Q: The target is a Holliday junction resolvase from Bacillota: MAKSEGQVRSRKQEQRITRSLKEIGMQARTQMASGSLWFAKSDVVSDLFQIEAKTRAKASKTMSIKKEWMDKIGQEAFEEGKLPALAFSFGDSTDYFVLKDQDFLALIEELIELRKRGEQDA

The starting nanobody is: QGQLVESGGGLVQPGGSLRLSCADAGDISTALMLAWYRQAPGKERELVARILLRSNTNYADFVKGRFTISRDNAKSTLYLQMNSLKPEDTAMYYCARRLFGQDDLGDLYWGQGTRVTVSA

A: All structures and effects here come from comparing computed models, not from measurements.

Q: What does L32Y/L53R/R54G do to the binder's affinity for the target?

A: It lowers predicted affinity sharply. In the starting binder, L32 in CDR1 rests on target D47 and L48. In CDR2, L53 lies against target L48, A106, L107 and E110, while R54 meets target E109 and E113 and hydrogen-bonds to E110 through its backbone. The new design cannot be placed reliably, so its contacts are unknown. Replacing both leucines around target L48 may spoil a hydrophobic patch, but no single swap can be blamed.

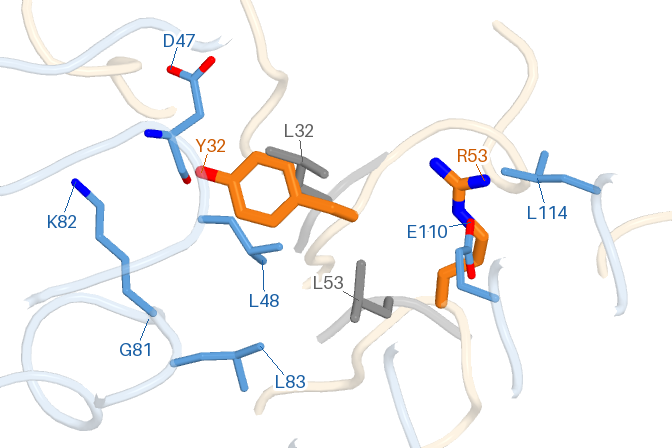
L53R and L32Y on the earlier pose near target D47, L48 and E110, with old side chains gray, new ones orange and target residues blue. In every panel, a dashed line is a polar contact in that particular model; only those that persist from model to model count as bonds in the text.

Q: Is binding to the target worse or better with L52I?

A: Far better, by prediction. The binder's leucine, in CDR2, touches target G81, K82 and L83, and isoleucine keeps K82 and L83. No added contact explains the gain. Isoleucine branches closer to the backbone, so it may fit this spot more comfortably while staying just as hydrophobic. This design becomes the parent sequence.

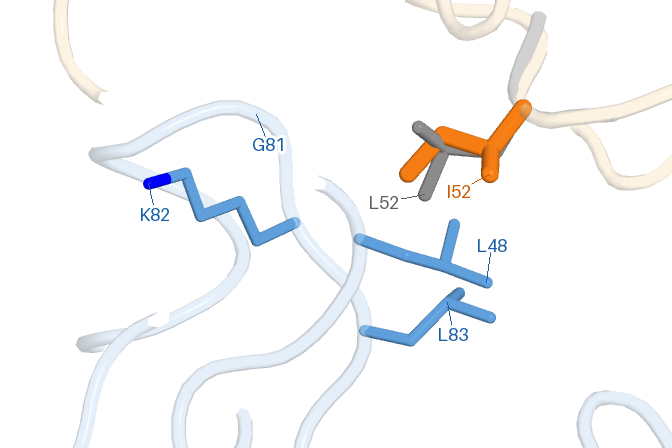
L52I beside target L48, G81, K82 and L83.

Q: Does S55E help or hurt?

A: It hurts predicted binding. Binder S55 hydrogen-bonds to target E109, whereas glutamate only grazes it and probably suffers from bringing one negative charge toward another. Binder N56 and T57 gain hydrogen bonds to target Q102, but binder L105 loses its backbone bond to target K82. The parent sequence keeps serine.

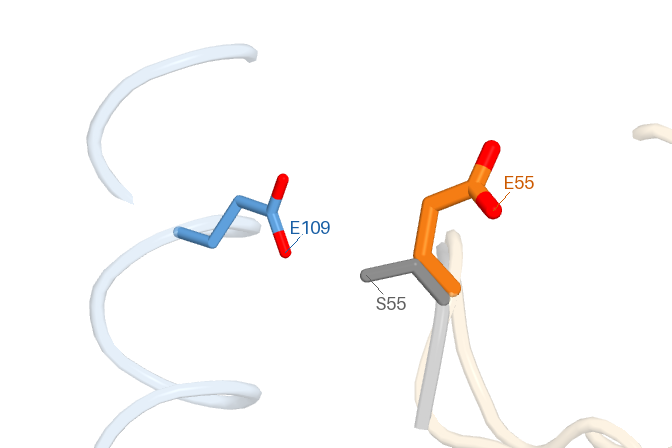
S55E next to target E109.

Q: What does I52L/R54P/N56L do to affinity?

A: Predicted affinity falls steeply, and no dependable pose emerges. The design undoes the favorable isoleucine and removes the amide of binder N56, which hydrogen-bonds to target D103 and the backbone of Q102. Leucine's side chain cannot make those bonds. Proline at 54 could also disturb the binder's backbone bond to target E110, though the three effects cannot be separated here.

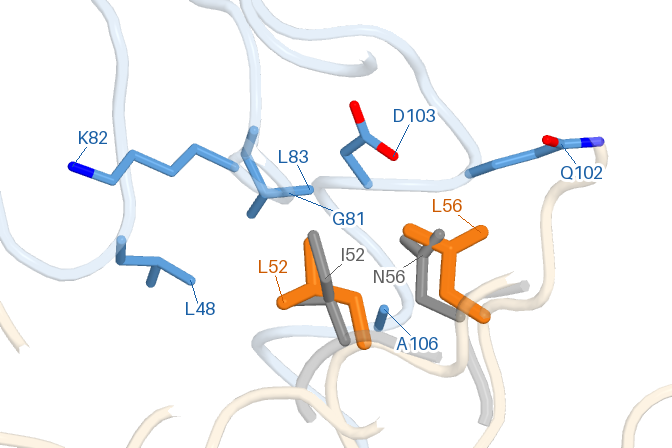
N56L and I52L with target K82, L83, Q102, D103 and A106.

Q: Is binding worse or better with D103M in the binder's CDR3?

A: Better, in the model. The aspartate only brushes target Q27. Methionine spreads across target Q27, A28, R29, V45, S46 and D47, and its backbone hydrogen-bonds to K82. Binder L105, which previously covered this patch, now sits on target E80, and binder F100 leaves target M26. The patch seems to prefer a nonpolar occupant, and methionine can fill it while freeing the leucine for another contact. D103M joins the parent sequence.

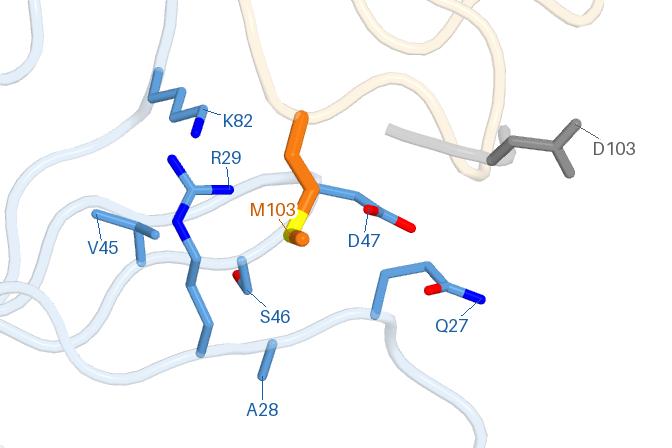
D103M with target Q27, R29, V45, D47 and K82, the old binder laid onto the new pose.

Q: Does M33H/G101K/D104E help or hurt?

A: It hurts badly in the prediction, leaving the binder's placement uncertain. In the parent sequence, M33 touches target G81, the G101 backbone hydrogen-bonds to target D47, and D104 forms a salt bridge with target R29. Losing glycine may restrict the loop, and glutamate keeps the charge of aspartate but changes its reach. Either could matter, as could the more polar histidine.

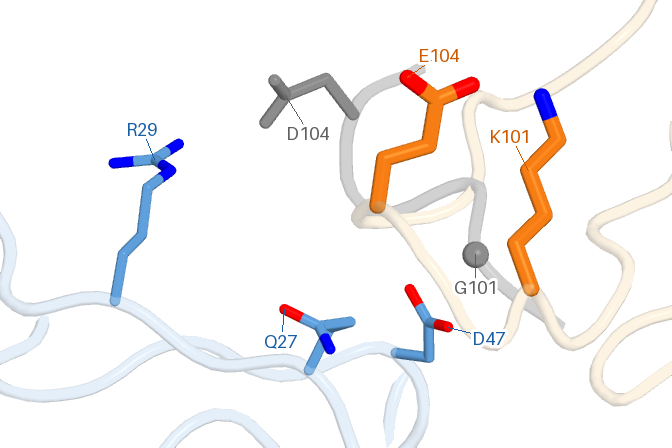
G101K and D104E near target Q27, R29 and D47.

Q: What does R54Q/R98L/M103W do to the binder's affinity?

A: It greatly lowers the computed affinity. Binder R54 has a salt bridge to target E110 in the parent sequence, and binder R98 hydrogen-bonds to the backbone of target G81 while leaning on K82. Glutamine lacks the charge for the former, and leucine lacks the donor for the latter. Tryptophan may also be too rigid and bulky for the methionine's site. Without a trustworthy pose, these remain inferences.

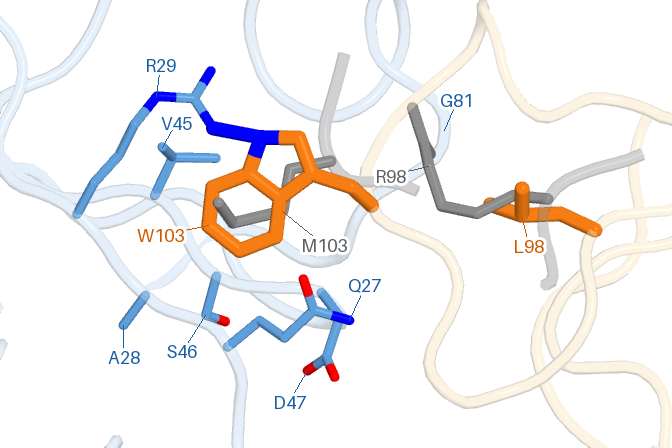
M103W and R98L with target Q27, R29, V45, D47 and G81.

Q: Is binding worse or better with R50I?

A: Neither; predicted binding is about the same. Binder R50 skims target F78, K82 and L83, while isoleucine settles against F78 and G81. Binder N56 shifts its hydrogen bond from the backbone of target Q102 to the side chain, and the binder's T57 backbone also bonds to Q102. The extra contacts bring no clear benefit, so the swap is not kept.

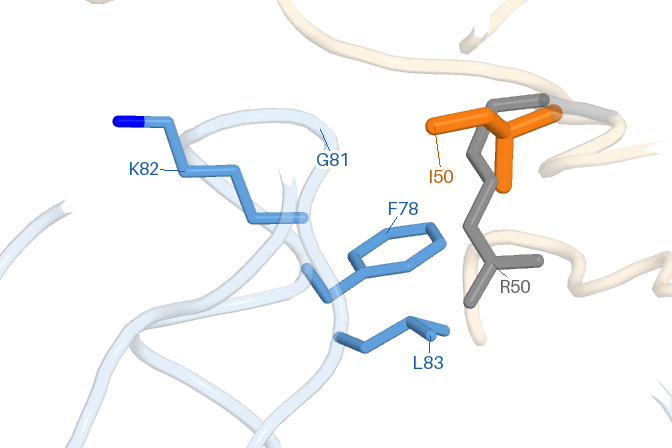
R50I beside target F78, G81, K82 and L83.

Q: Does I52F help or hurt?

A: It hurts modelled binding a great deal. Phenylalanine retains the isoleucine's contacts with target K82 and L83 and reaches L48 as well. Binder F100 gains contact with target D47, but binder R98 loses its hydrogen bond to the backbone of target G81. The ring may be too large to fit without unsettling its neighbors, even though it touches more of the target.

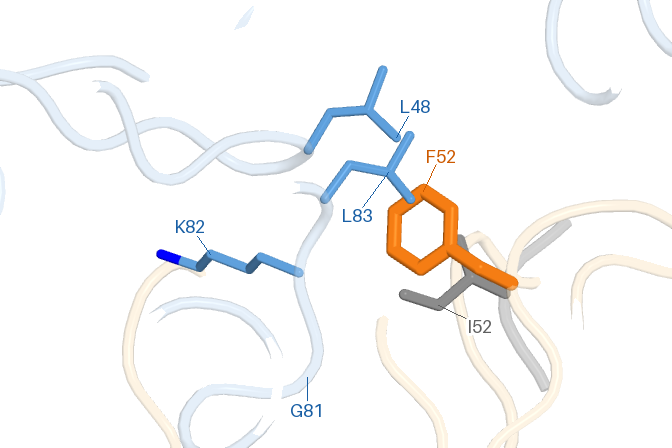
I52F among target L48, G81, K82 and L83.

Q: What does N58W/G101N/M103D do to affinity?

A: It cuts predicted affinity heavily. Binder residue 58 still lies on target F78, and binder residue 101 keeps its backbone bond to target D47. Aspartate, however, gives up nearly all of the methionine's patch, and binder L105 moves back onto it. The salt bridge from binder D104 to target R29 goes, as do the contact of binder A60 with target F78 and the bond from binder N56 to the target's Q102 backbone. Since D103M is favorable alone, its reversal probably explains part of the drop.

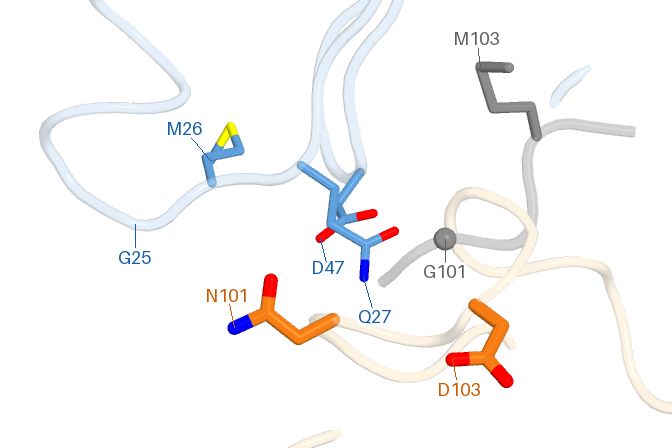
M103D and G101N near target G25, M26, Q27 and D47, the old binder laid onto the new pose.

Q: Is binding worse or better with I52S?

A: Much worse, by prediction, and the binder has no reliable placement. Serine is small and polar, so it probably cannot replace the isoleucine's packing against target K82 and L83. Together with the leucine and phenylalanine results, this suggests a site that needs a hydrophobic side chain of a particular size and shape.

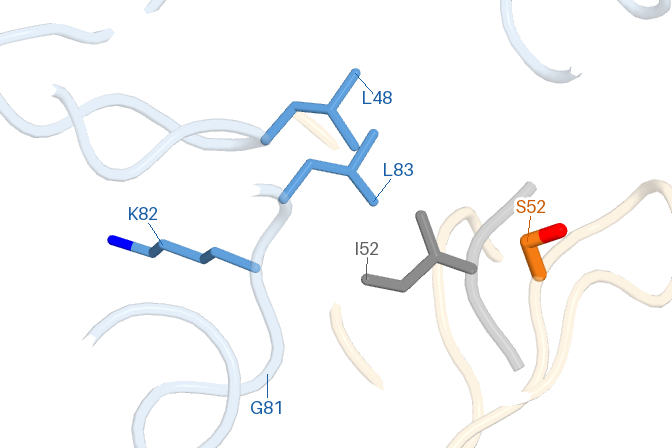
I52S on the earlier pose, with target L48, G81, K82 and L83.

Q: Does R50P/Y59H/F100W help or hurt?

A: It helps predicted binding. Proline sits against target F78, which the arginine hardly reaches, while histidine stays as marginal to F78 as the tyrosine. Tryptophan rests on target L48, whereas the phenylalanine only grazes D47. Binder N56 and T57 also bond to target Q102 as they do with R50I. That swap gains F78 contact too without a benefit, which hints that the tryptophan matters, but no design isolates it. All three swaps enter the parent sequence.

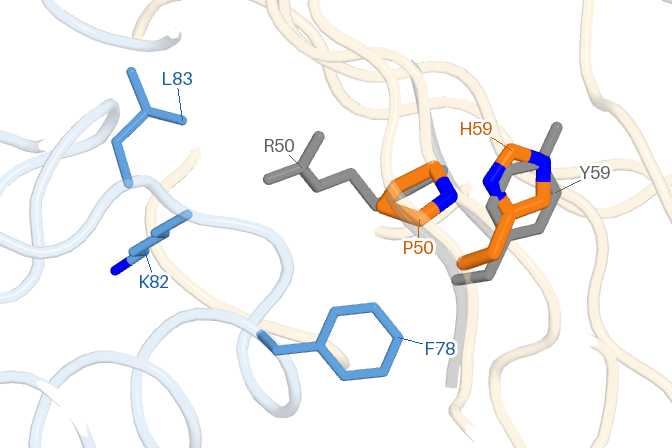
R50P and Y59H beside target F78, K82 and L83.

Q: What does N58Q do to the binder's affinity?

A: Nothing meaningful; predicted affinity holds steady. Both asparagine and glutamine lie against target F78, and no other contact changes. The position appears to tolerate a slightly longer amide without profiting from it. The parent sequence keeps N58.

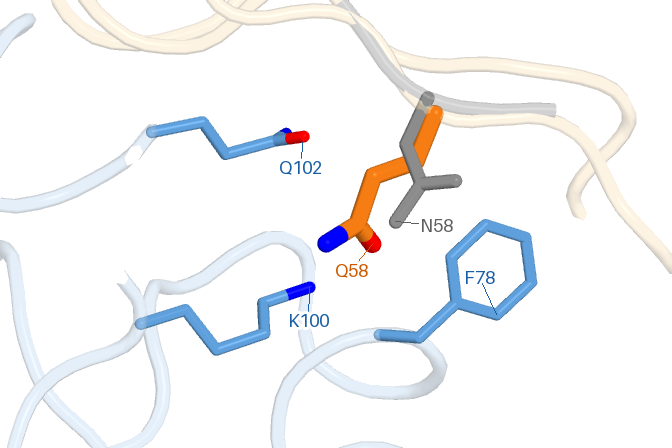
N58Q with target F78, K100 and Q102.

Q: Is binding worse or better with L32V?

A: Neither; it is essentially unchanged in the model. The shorter valine only just reaches target D47 and L48, where leucine makes fuller contact. Binder R54 gains a backbone bond to target E110, and binder M103 loses touch with target V45. Close packing from position 32 seems dispensable in this setting, although L32 stays.

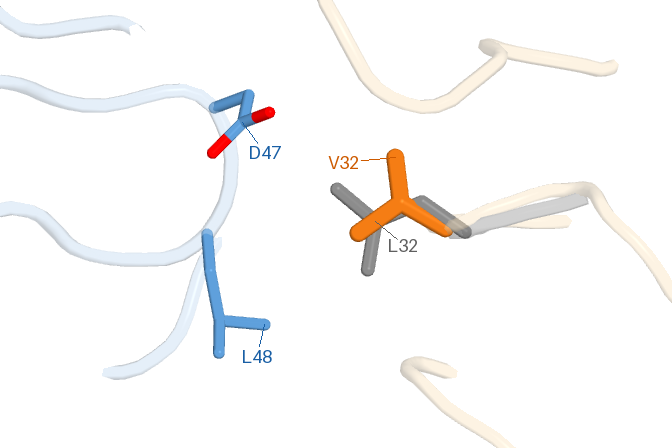
L32V next to target D47 and L48.

Q: Does R54W/N58M/W100N help or hurt?

A: It hurts predicted binding severely. Tryptophan at 54 lies along target E109 and E113 and makes a backbone bond to E110, but the arginine's salt bridge is gone. Methionine at 58 keeps the contact with target F78. Asparagine at 100 merely brushes target D47, and target L48 loses both W100 and L32 of the binder as partners. Binder R98 also trades its bond to the target's D47 backbone for one to the E80 backbone, coming near the positive charge of K82. Uncovering target L48 and losing the salt bridge are both plausible costs.

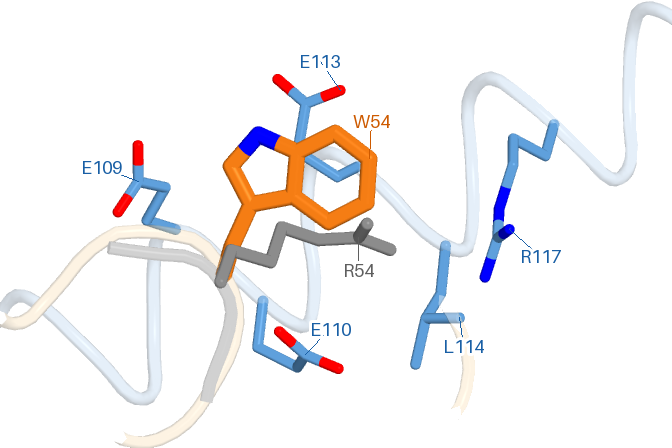
R54W with target E109, E110, E113, L114 and R117.

Q: What does I52L/R54P/M103P do to affinity?

A: Expected affinity drops a long way, with no convincing pose. In the parent sequence, I52 covers target G81, K82 and L83, R54 pairs with target E110, and M103 fills the patch around target A28 and V45 while its backbone bonds to K82. Proline has no backbone NH and little reach, so it could disrupt both loops. The share due to each swap is unknown.

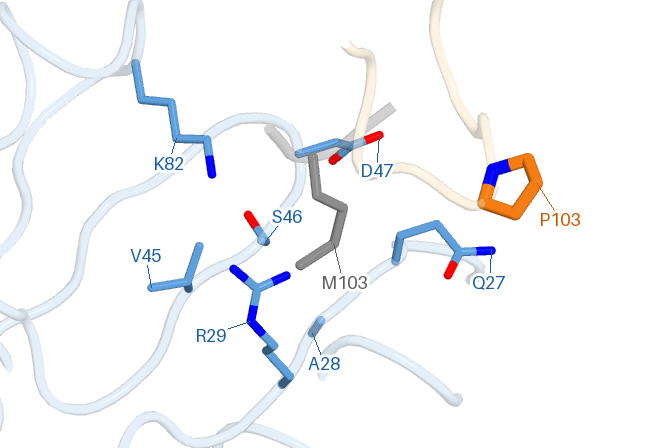
M103P on the earlier pose, with target Q27, A28, R29, V45, S46, D47 and K82.

Q: Is binding worse or better with I52L alone?

A: Worse, by prediction. Leucine touches the same target residues as isoleucine, G81, K82 and L83, so the local contacts do not explain it. Nearby, binder R54 loses its salt bridge to target E110, though it also moves away from the like charge of R117. The branching at 52 may influence how the rest of CDR2 sits. Isoleucine stays.

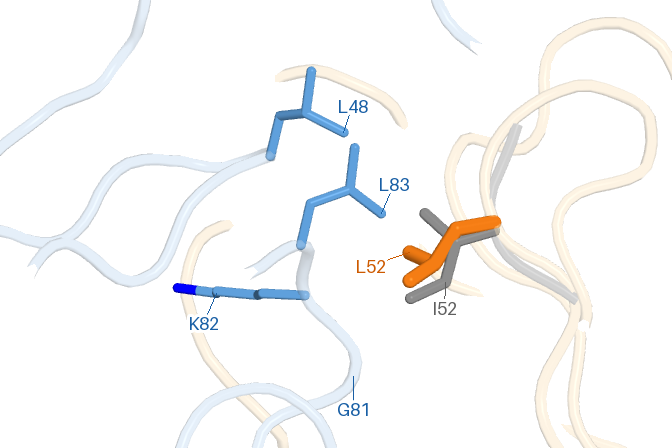
I52L beside target L48, G81, K82 and L83.

Q: Does L32Y/L53H/G101Y help or hurt?

A: It hurts greatly in the prediction, and the complex cannot be modelled with confidence. Binder L32 and L53 both touch target L48, with L53 also on target A106 and L107, and the binder's G101 backbone bonds to target D47. Rings with polar groups may crowd these sites, and losing glycine may reshape CDR3, but none of these swaps is tested alone.

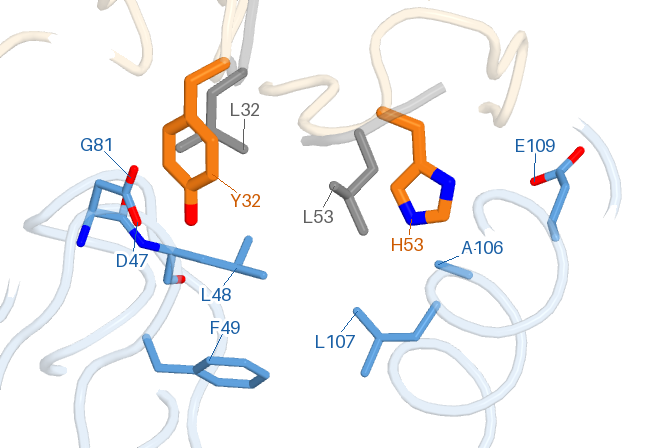
L53H and L32Y on the earlier pose, near target D47, L48, A106 and L107.

Q: Which design comes out best overall?

A: The one carrying R50P/L52I/Y59H/F100W/D103M, which has a confidently modelled interface and is predicted to bind far better than the start: QGQLVESGGGLVQPGGSLRLSCADAGDISTALMLAWYRQAPGKERELVAPIILRSNTNHADFVKGRFTISRDNAKSTLYLQMNSLKPEDTAMYYCARRLWGQMDLGDLYWGQGTRVTVSA

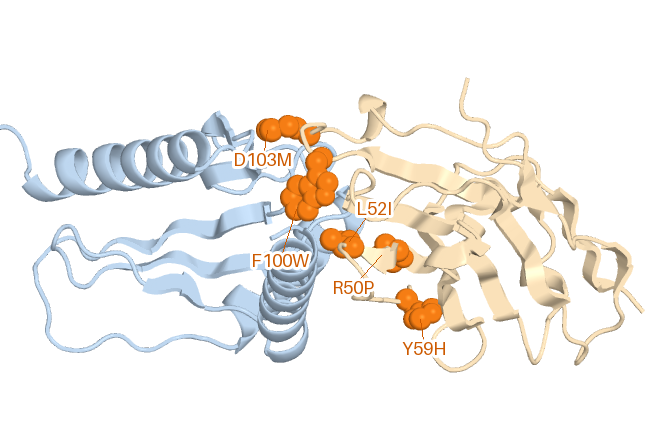
The whole final complex, with the target pale blue, the binder pale orange and side chains that differ from the start as orange spheres.

Q: What does this target want from a binder?

A: The predictions most clearly favor two well-fitted hydrophobic side chains: isoleucine at binder position 52, against target G81, K82 and L83, and methionine at binder position 103, across target Q27 to R29 and V45 to D47. They also favor binder W100 on target L48 and binder P50 on target F78, though only as a group with H59. Binder L53 adds nonpolar contact with target L48, A106 and L107.

Among polar contacts, the models prefer serine to glutamate at binder position 55, facing target E109. The best design also pairs binder R54 with target E110, binder N56 with target Q102 and D103, binder R98 with the target backbone at D47 and G81, the binder's G101 backbone with target D47, and binder D104 with target R29. Keeping these and L53 looks prudent, although they are only ever changed alongside other positions.

Binder positions 32 and 58 tolerate conservative swaps. The predictions argue against leucine, phenylalanine or serine at 52, aspartate at 103, an acid facing target E109, and combinations that strip the hydrophobic cover from target L48. They reward fit and suitable chemistry more consistently than added contact alone.